Refining a minibinder against an actinomycete antibiotic biosynthesis monooxygenase

Target monooxygenase: MLVVTRHRVPPAEAAAFVAGAQAAIDALAARPGWVDGALGRNVDDPDLWVLSTRWADVGSYRRALSAFDVKVSAVPLLSTALDEPSAYEVVLGAGGDGTSSHAPDAGSAGPGADR

Starting 71-residue minibinder: SREEEAAEELARALEASGRSPSTSYDLLIAFLNPDGDLSPEREEYARRVIRESRTPREALRRLVRYAEENA

Predicted complex (target, then binder):
Amino acid sequence: MLVVTRHRVPPAEAAAFVAGAQAAIDALAARPGWVDGALGRNVDDPDLWVLSTRWADVGSYRRALSAFDVKVSAVPLLSTALDEPSAYEVVLGAGGDGTSSHAPDAGSAGPGADR
Amino acid sequence: SREEEAAEELARALEASGRSPSTSYDLLIAFLNPDGDLSPEREEYARRVIRESRTPREALRRLVRYAEENA
């Protein structure tokens, strides 16, 4: 599961945006199923930023958004994103370093009969 | 309630930012089902509401009403 939001941020607001993104990442990273994430700034357009996060599956991402700490710390930042789709199913991936188990096998039984 | 207040703030923020319901689907449904798991029937209804609604507030009103009627 890959989540990508882009943000138009004036230079005068960049420090506050980075602090807000750090708080958002901290809240999200504490949730089960978090894989990794990064905040980037466009190299050619310094007002344009991207937040990229990865999750084990869409259920993990949705459960993370349901947590109140995430609603307080991350949702305000996410609501300022450009009006674009943000949630993507990973179809092809590389560079998953192999240091941990990848996403569980499809069809594994979990608590609550997750799909 | 705290959840209802947070949902209202989300609706205001998305509207102020010009966000459409379709790009905000996961944010909207997080407020309707805190456990994050939707039955296939509920998910199909939520997708239809979000596709049909012009604003995040309109979508949120319909989703909340559906959740209450099917609680």
């Amino acid at each position: 599961m890959l989540v990508v939001t882009r943000h138009r941020v004036p230079p005068a607001e960049a420090a506050a945006f980075v602090a807000g993104a750090q708080a958002a990442i901290d809240a999200l990273a504490a949730r089960p199923g978090w894989v990794d994430g990064a905040l980037g700034r466009n190299v050619d357009d310094p007002d344009l930023w991207v937040l990229s996060t990865r999750w084990a599956d869409v259920g993990s991402y949705r459960r993370a958004l349901s947590a109140f700490d995430v609603k307080v710390s991350a949702v305000p930042l996410l609501s300022t994103a450009l009006d674009e789709p943000s949630a993507y199913e990973v179809v092809l991936g590389a560079g998953g370093d192999g240091t941990s188990s990848h996403a569980p096998d499809a069809g594994s039984a979990g608590p609550g009969a997750d799909r | 309630s705290r959840e209802e207040e947070a949902a209202e703030e989300l609706a205001r923020a998305l509207e102020a930012s010009g966000r459409s319901p379709s790009t905000s689907y996961d944010l909207l449904i997080a407020f309707l089902n805190p456990d994050g798991d939707l039955s296939p029937e509920r998910e199909e209804y939520a997708r239809r509401v979000i596709r049909e609604s012009r604003t995040p507030r309109e979508a949120l009103r319909r989703l909340v009403r559906y959740a209450e009627e099917n609680a």

The site spans a helical region of the target and the loop after it. Hydrophobic L65, V75 and L78 lie among charged R62, K71 and D83 and polar S66 and S79. The binder meets them mainly with its first two helices and the adjoining loops.

All structures and binding effects here come from computation, not experiment. Each round starts from the best design so far and is judged against it. Changes are always in the binder, and target residues are labelled as such.

1. The changes are S20->Y and A30->N. Loop residue S20 hydrogen-bonds to target D83, and A30 in helix 2 rests against target L65. The variant is predicted to bind far more loosely. No reliable bound arrangement emerges, perhaps because one or both sites lack room for a larger side chain.

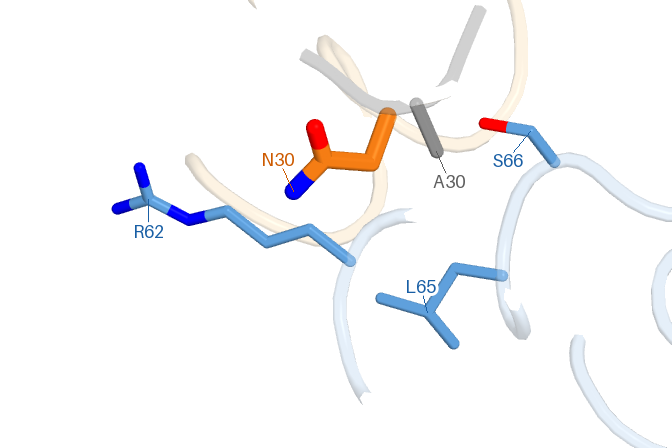
A30->N near target R62, L65 and S66, with the old side chain gray, the new one orange and target residues blue. Dashes in these pictures mark polar contacts in a single prediction; a bond that most other predictions lack is treated as absent in the text.

2. Next come A13->S and F31->W. A13 in helix 1 grazes target S79, while F31 in helix 2 lies against target K71. The predicted outcome is a large gain of affinity. S13 hydrogen-bonds to target S79, W31 keeps the lysine contact, and binder E3 reaches target F68. Either the added hydroxyl or the broader ring could be responsible. Both changes are carried forward.

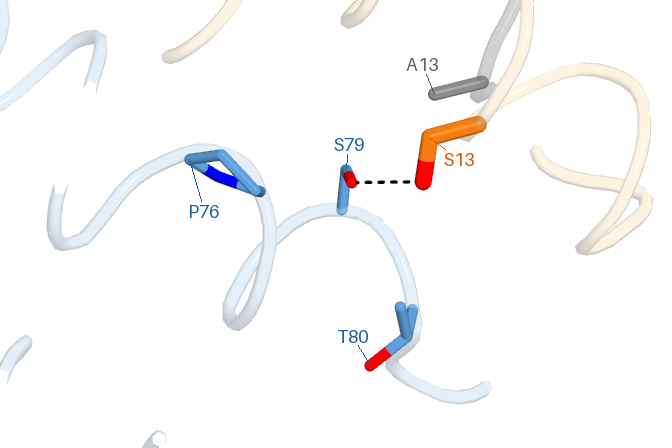
A13->S beside target P76, S79 and T80.

3. R2->P and S13->R alter helix 1, where R2 touches target F68 and S13 bonds to target S79. Computed affinity turns out much lower. P2 retains its contact, but R13 leans on target P76 without the hydrogen bond. That loss may matter, as may proline's constraint on the backbone.

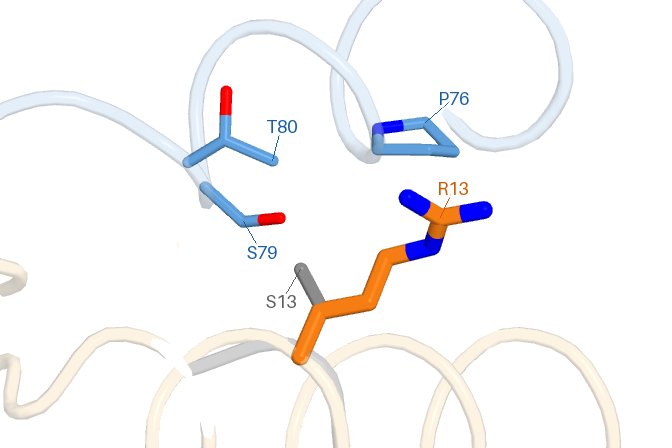
S13->R beside target P76, S79 and T80.

4. T23->S and D26->H both fall in helix 2. T23 hydrogen-bonds to target D83 and fits against target D83, E84 and P85; D26 touches target Y61 and forms a salt bridge with target R62. The modelled consequence for complex formation is a large loss. S23 keeps only the aspartate as a partner, and H26 stays in contact without the salt bridge. Binder E43 now pairs with target R62, apparently too little compensation for the missing methyl group or charge.

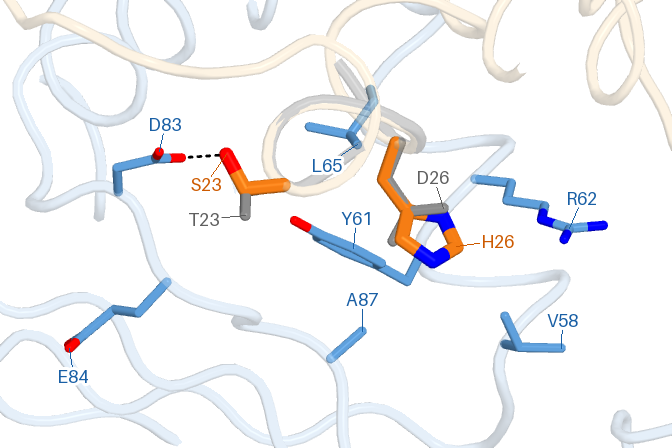
D26->H and T23->S with target Y61, R62, D83 and E84.

5. This round pairs L27->N with G36->Q. L27 in helix 2 nestles among target L65, V75, L78 and S79, while loop residue G36 skims target R62 and R63. Predicted binding is severely impaired. The complex has no dependable structure, plausibly because a polar amide suits the hydrophobic patch poorly.

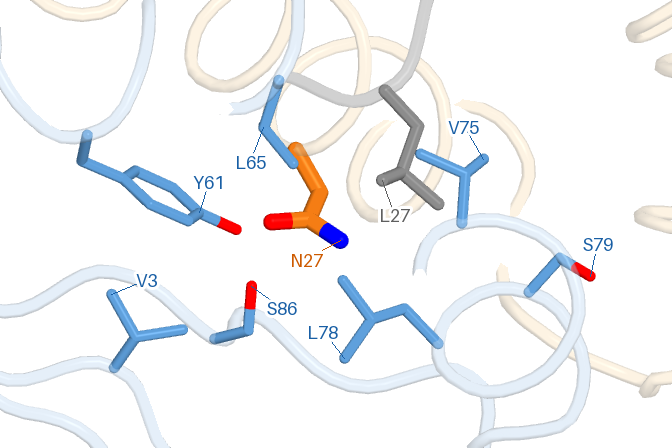
L27->N, overlaid on the earlier design's pose, among target L65, V75, L78 and S79.

6. Y25->V and L27->K replace a helix 2 tyrosine that hardly reaches target R62 and the same leucine in the hydrophobic patch. This design is expected to hold the target much more loosely. Its placement is uncertain. The cost of burying lysine's charge is a likely cause, though V25 may contribute.

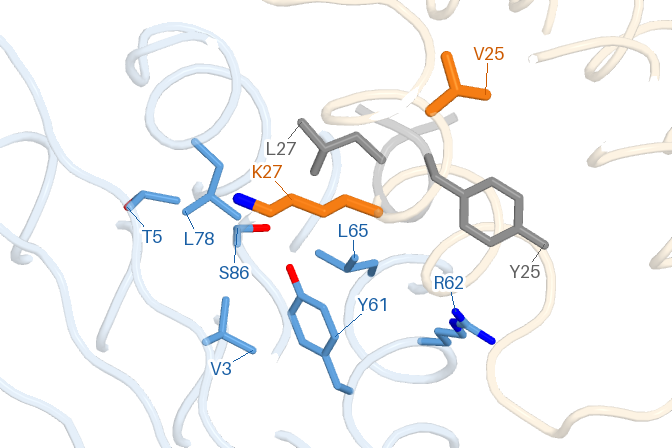
L27->K and Y25->V, overlaid on the earlier pose, near target Y61, R62, L65 and L78.

7. I29->N comes with N33->K. I29 in helix 2 lies against target R62, and loop residue N33 makes a backbone hydrogen bond to target S66. The prediction is a large loss of affinity, with no trustworthy pose. Asparagine may cover the hydrocarbon stem of the target's arginine less well than isoleucine does.

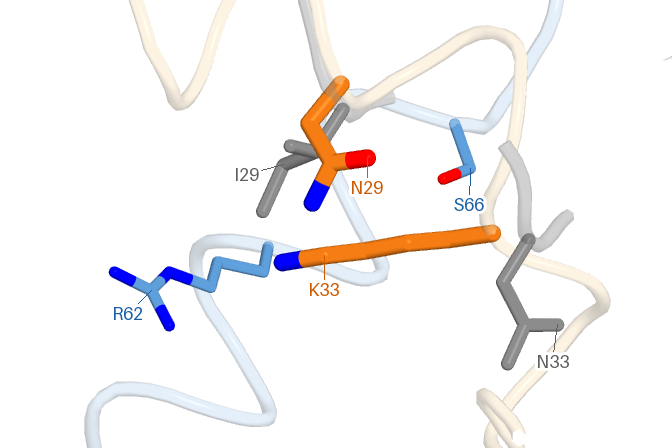
N33->K and I29->N near target R62 and S66.

8. T23->S is now paired with P34->G. T23 contacts target D83, E84 and P85, and loop residue P34 brushes target S66. Modelled affinity comes out far lower. S23 keeps its hydrogen bond but loses its packing, while G34 remains marginal. Binder S20 also lets go of target D83, and binder S17 of target T80. Threonine's methyl group may steady this region, although glycine's flexibility could also hurt.

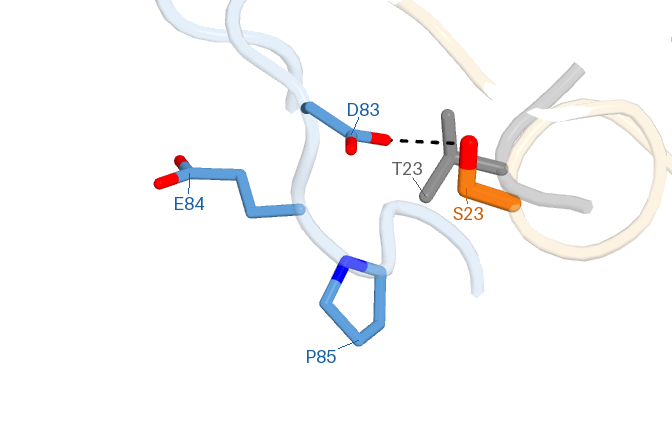
T23->S beside target D83, E84 and P85.

9. The changes are L14->D and N33->F. L14 in helix 1 touches target S79, and N33 has its backbone bond to target S66. Predicted complex formation suffers greatly, and no clear binding mode remains. A charge in place of leucine or a bulky ring in the loop could each explain this.

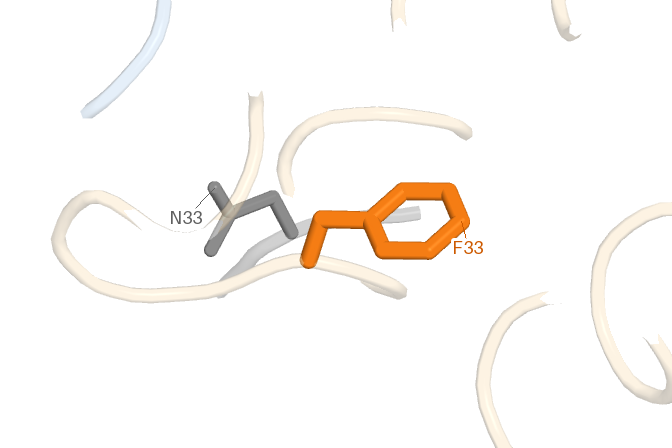
N33->F, overlaid on the earlier pose, with no target residue close enough to draw.

10. R19->K and S20->R alter the loop after helix 1. R19 bonds to the backbone of target L78 and S79, touches target A81 and forms a salt bridge with target D83, to which S20 hydrogen-bonds. Computed binding is impaired. R20 takes over the salt bridge, while K19 bonds to the backbone of target L82. Lysine probably cannot reproduce the hydrogen-bond network of arginine's broad head group.

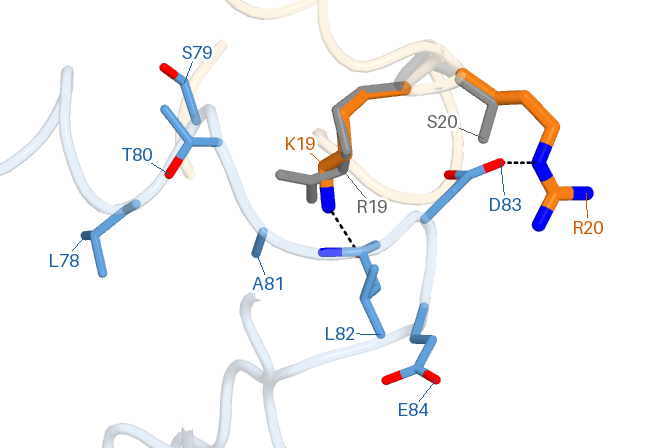
R19->K and S20->R along target L78 through E84.

11. Next are S17->D and N33->Q. S17 in helix 1 sits against target T80, and the N33 backbone bonds to target S66. The variant is predicted to bind much less tightly. It cannot be placed reliably, so contacts offer no explanation.

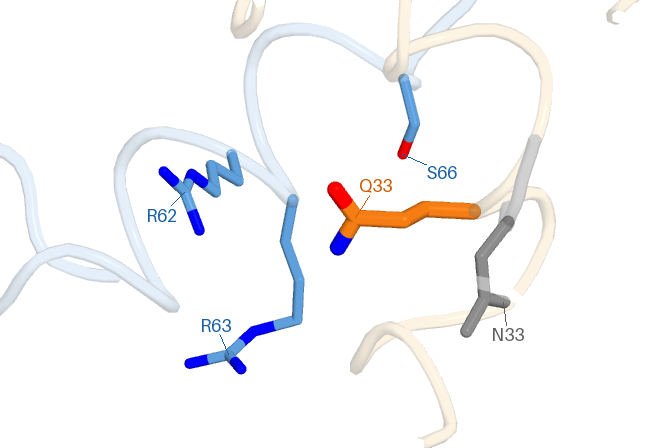
N33->Q near target R62, R63 and S66.

12. L27->Q joins A30->V. L27 occupies the hydrophobic patch, while A30 touches target L65 and makes backbone bonds to target S66 and K71. The expected result is a steep loss of affinity, without a settled pose. Polarity at position 27 is again suspect, and valine may crowd position 30.

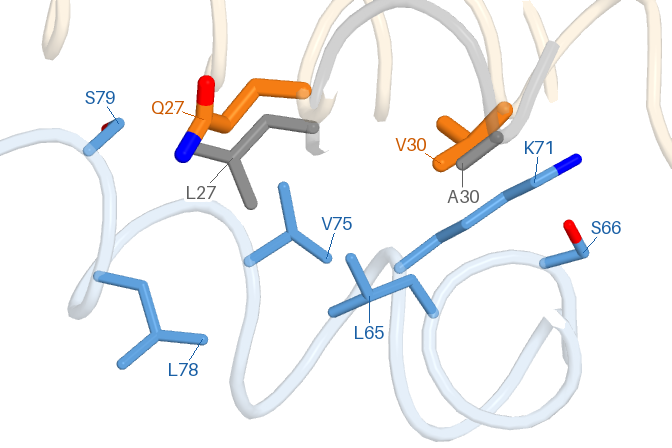
L27->Q and A30->V among target L65, S66, K71, V75 and L78.

13. T23->E and I29->Y replace the threonine bonded to target D83 and the isoleucine against target R62. Predicted affinity turns out far lower. No convincing complex forms: glutamate probably repels target D83 and E84, and tyrosine may fit poorly.

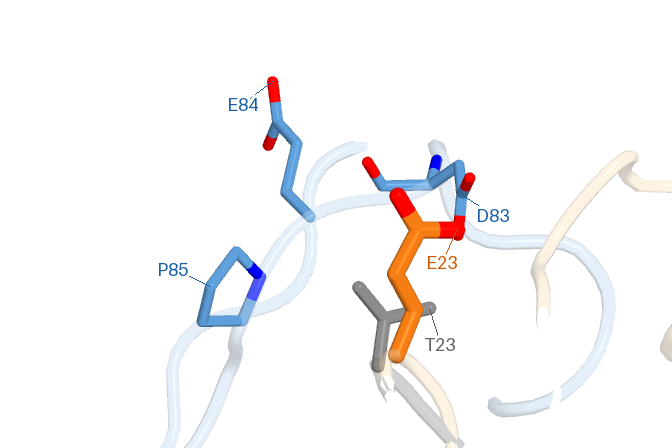
T23->E, overlaid on the earlier pose, beside target D83, E84 and P85.

14. This round combines L14->M and D26->R. L14 contacts target S79, and D26 touches target Y61 while pairing with target R62. The computed effect on complex formation is a large loss. The bound geometry is unresolved, possibly because the new arginine faces another positive charge.

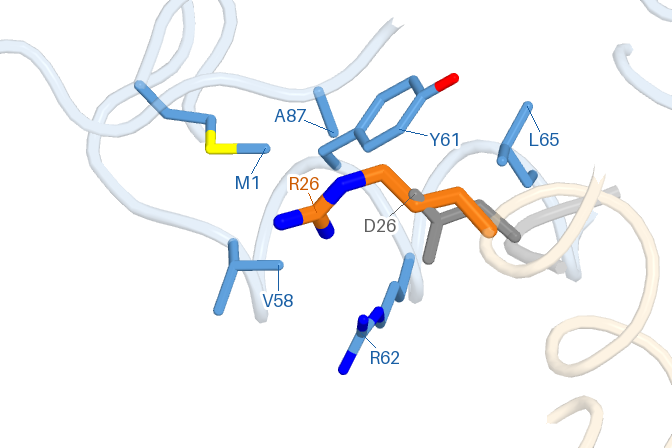
D26->R, overlaid on the earlier pose, near target Y61, R62 and L65.

15. P21->L accompanies N33->T. P21 in helix 2 has no lasting target contact, and N33 bonds through its backbone to target S66. Predicted binding is greatly improved. T33 keeps that bond and adds a side-chain hydrogen bond to the same serine, while L21 makes no consistent contact. Binder E9 and S13 engage target P76, though some contacts lapse, including that of binder E3 with target F68. Threonine's short, hydroxyl-bearing side chain may suit the loop, but leucine could help indirectly. Both changes are kept.

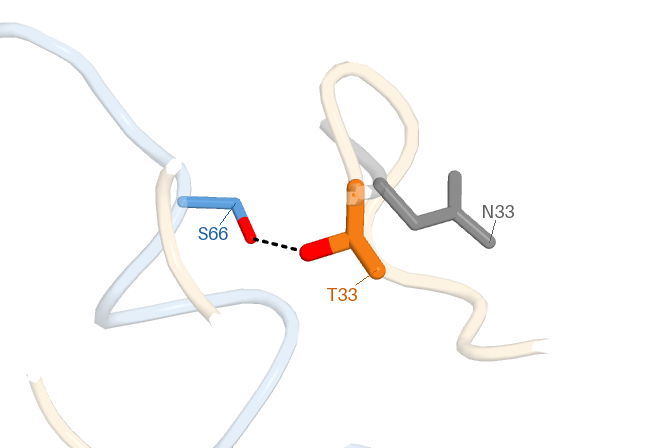
N33->T beside target S66.

16. E3->D and L10->V shorten side chains in helix 1. E3 forms a salt bridge with target K71, and L10 rests on target V75. The design is modelled to bind more loosely. D3 loses the bridge and only grazes target F68, while V10 touches target V75 and P76. Binder D26 regains a salt bridge with target R62, but binder S13 loses its bond to target S79. Reduced reach may shift how the helix sits.

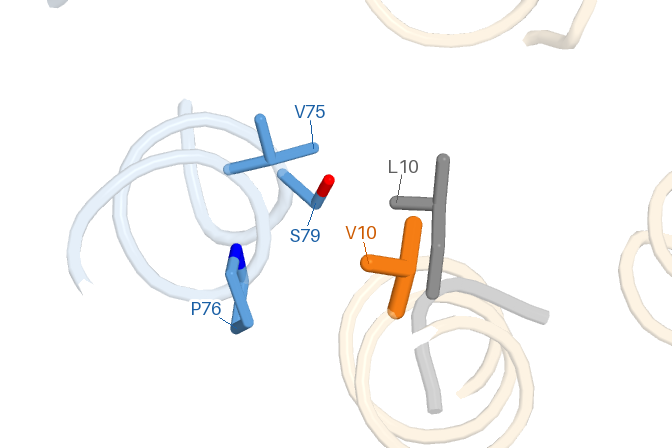
L10->V near target V75, P76 and S79.

17. The changes are E9->A and S53->A. E9 in helix 1 touches target P76, while loop residue S53 has no regular target contact. The predicted outcome is a gain of affinity. Neither alanine steadily touches the target, but binder A6 now meets target F68 and K71, and binder S13 settles against target P76. Binder T33 loses its side-chain bond, suggesting that this bond is dispensable. The benefit seems indirect, perhaps from alanine's preference for helices at position 9. Both changes are kept.

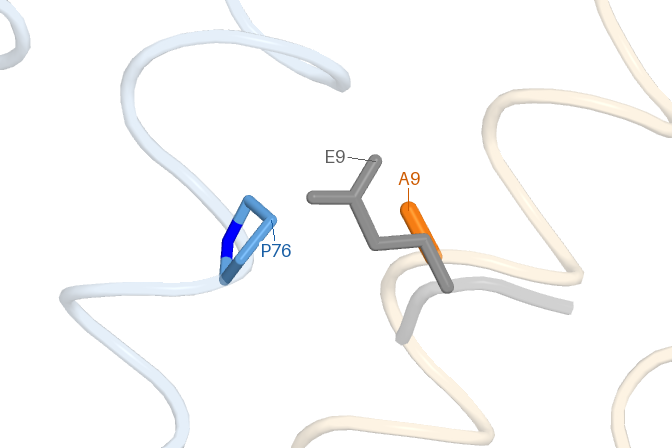
E9->A near target P76.

The best design overall comes from round 17. It carries E9->A, A13->S, P21->L, F31->W, N33->T and S53->A, and is predicted to bind far better than the start.

Final sequence: SREEEAAEALARSLEASGRSLSTSYDLLIAWLTPDGDLSPEREEYARRVIREARTPREALRRLVRYAEENA

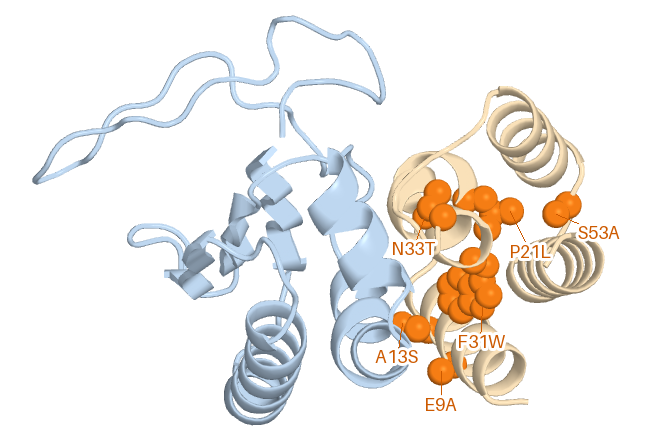
The final complex, with the target pale blue, the binder pale orange and side chains that differ from the start as orange spheres.

Because changes come in pairs, preferences at single positions remain inferences. The predictions favor a hydrophobic centre, with binder L27 against target L65, V75 and L78, supported by binder L10, L14 and a small A30. At target D83, they favor arginine at binder position 19, serine at 20 and threonine at 23. Target Y61 and R62 suit binder D26 and I29, while target K71 suits a long acidic side chain at binder position 3 and an aromatic one at 31. Small hydroxyl-bearing residues fare best at binder positions 13 and 33, facing target S79 and S66 respectively.

In the binder, the predictions argue against polar or charged residues at 27, bulk at 13, 20, 30 or 33, and trimming the side chains at 3, 10 or 23. They also disfavor placing a like charge opposite target R62 or D83.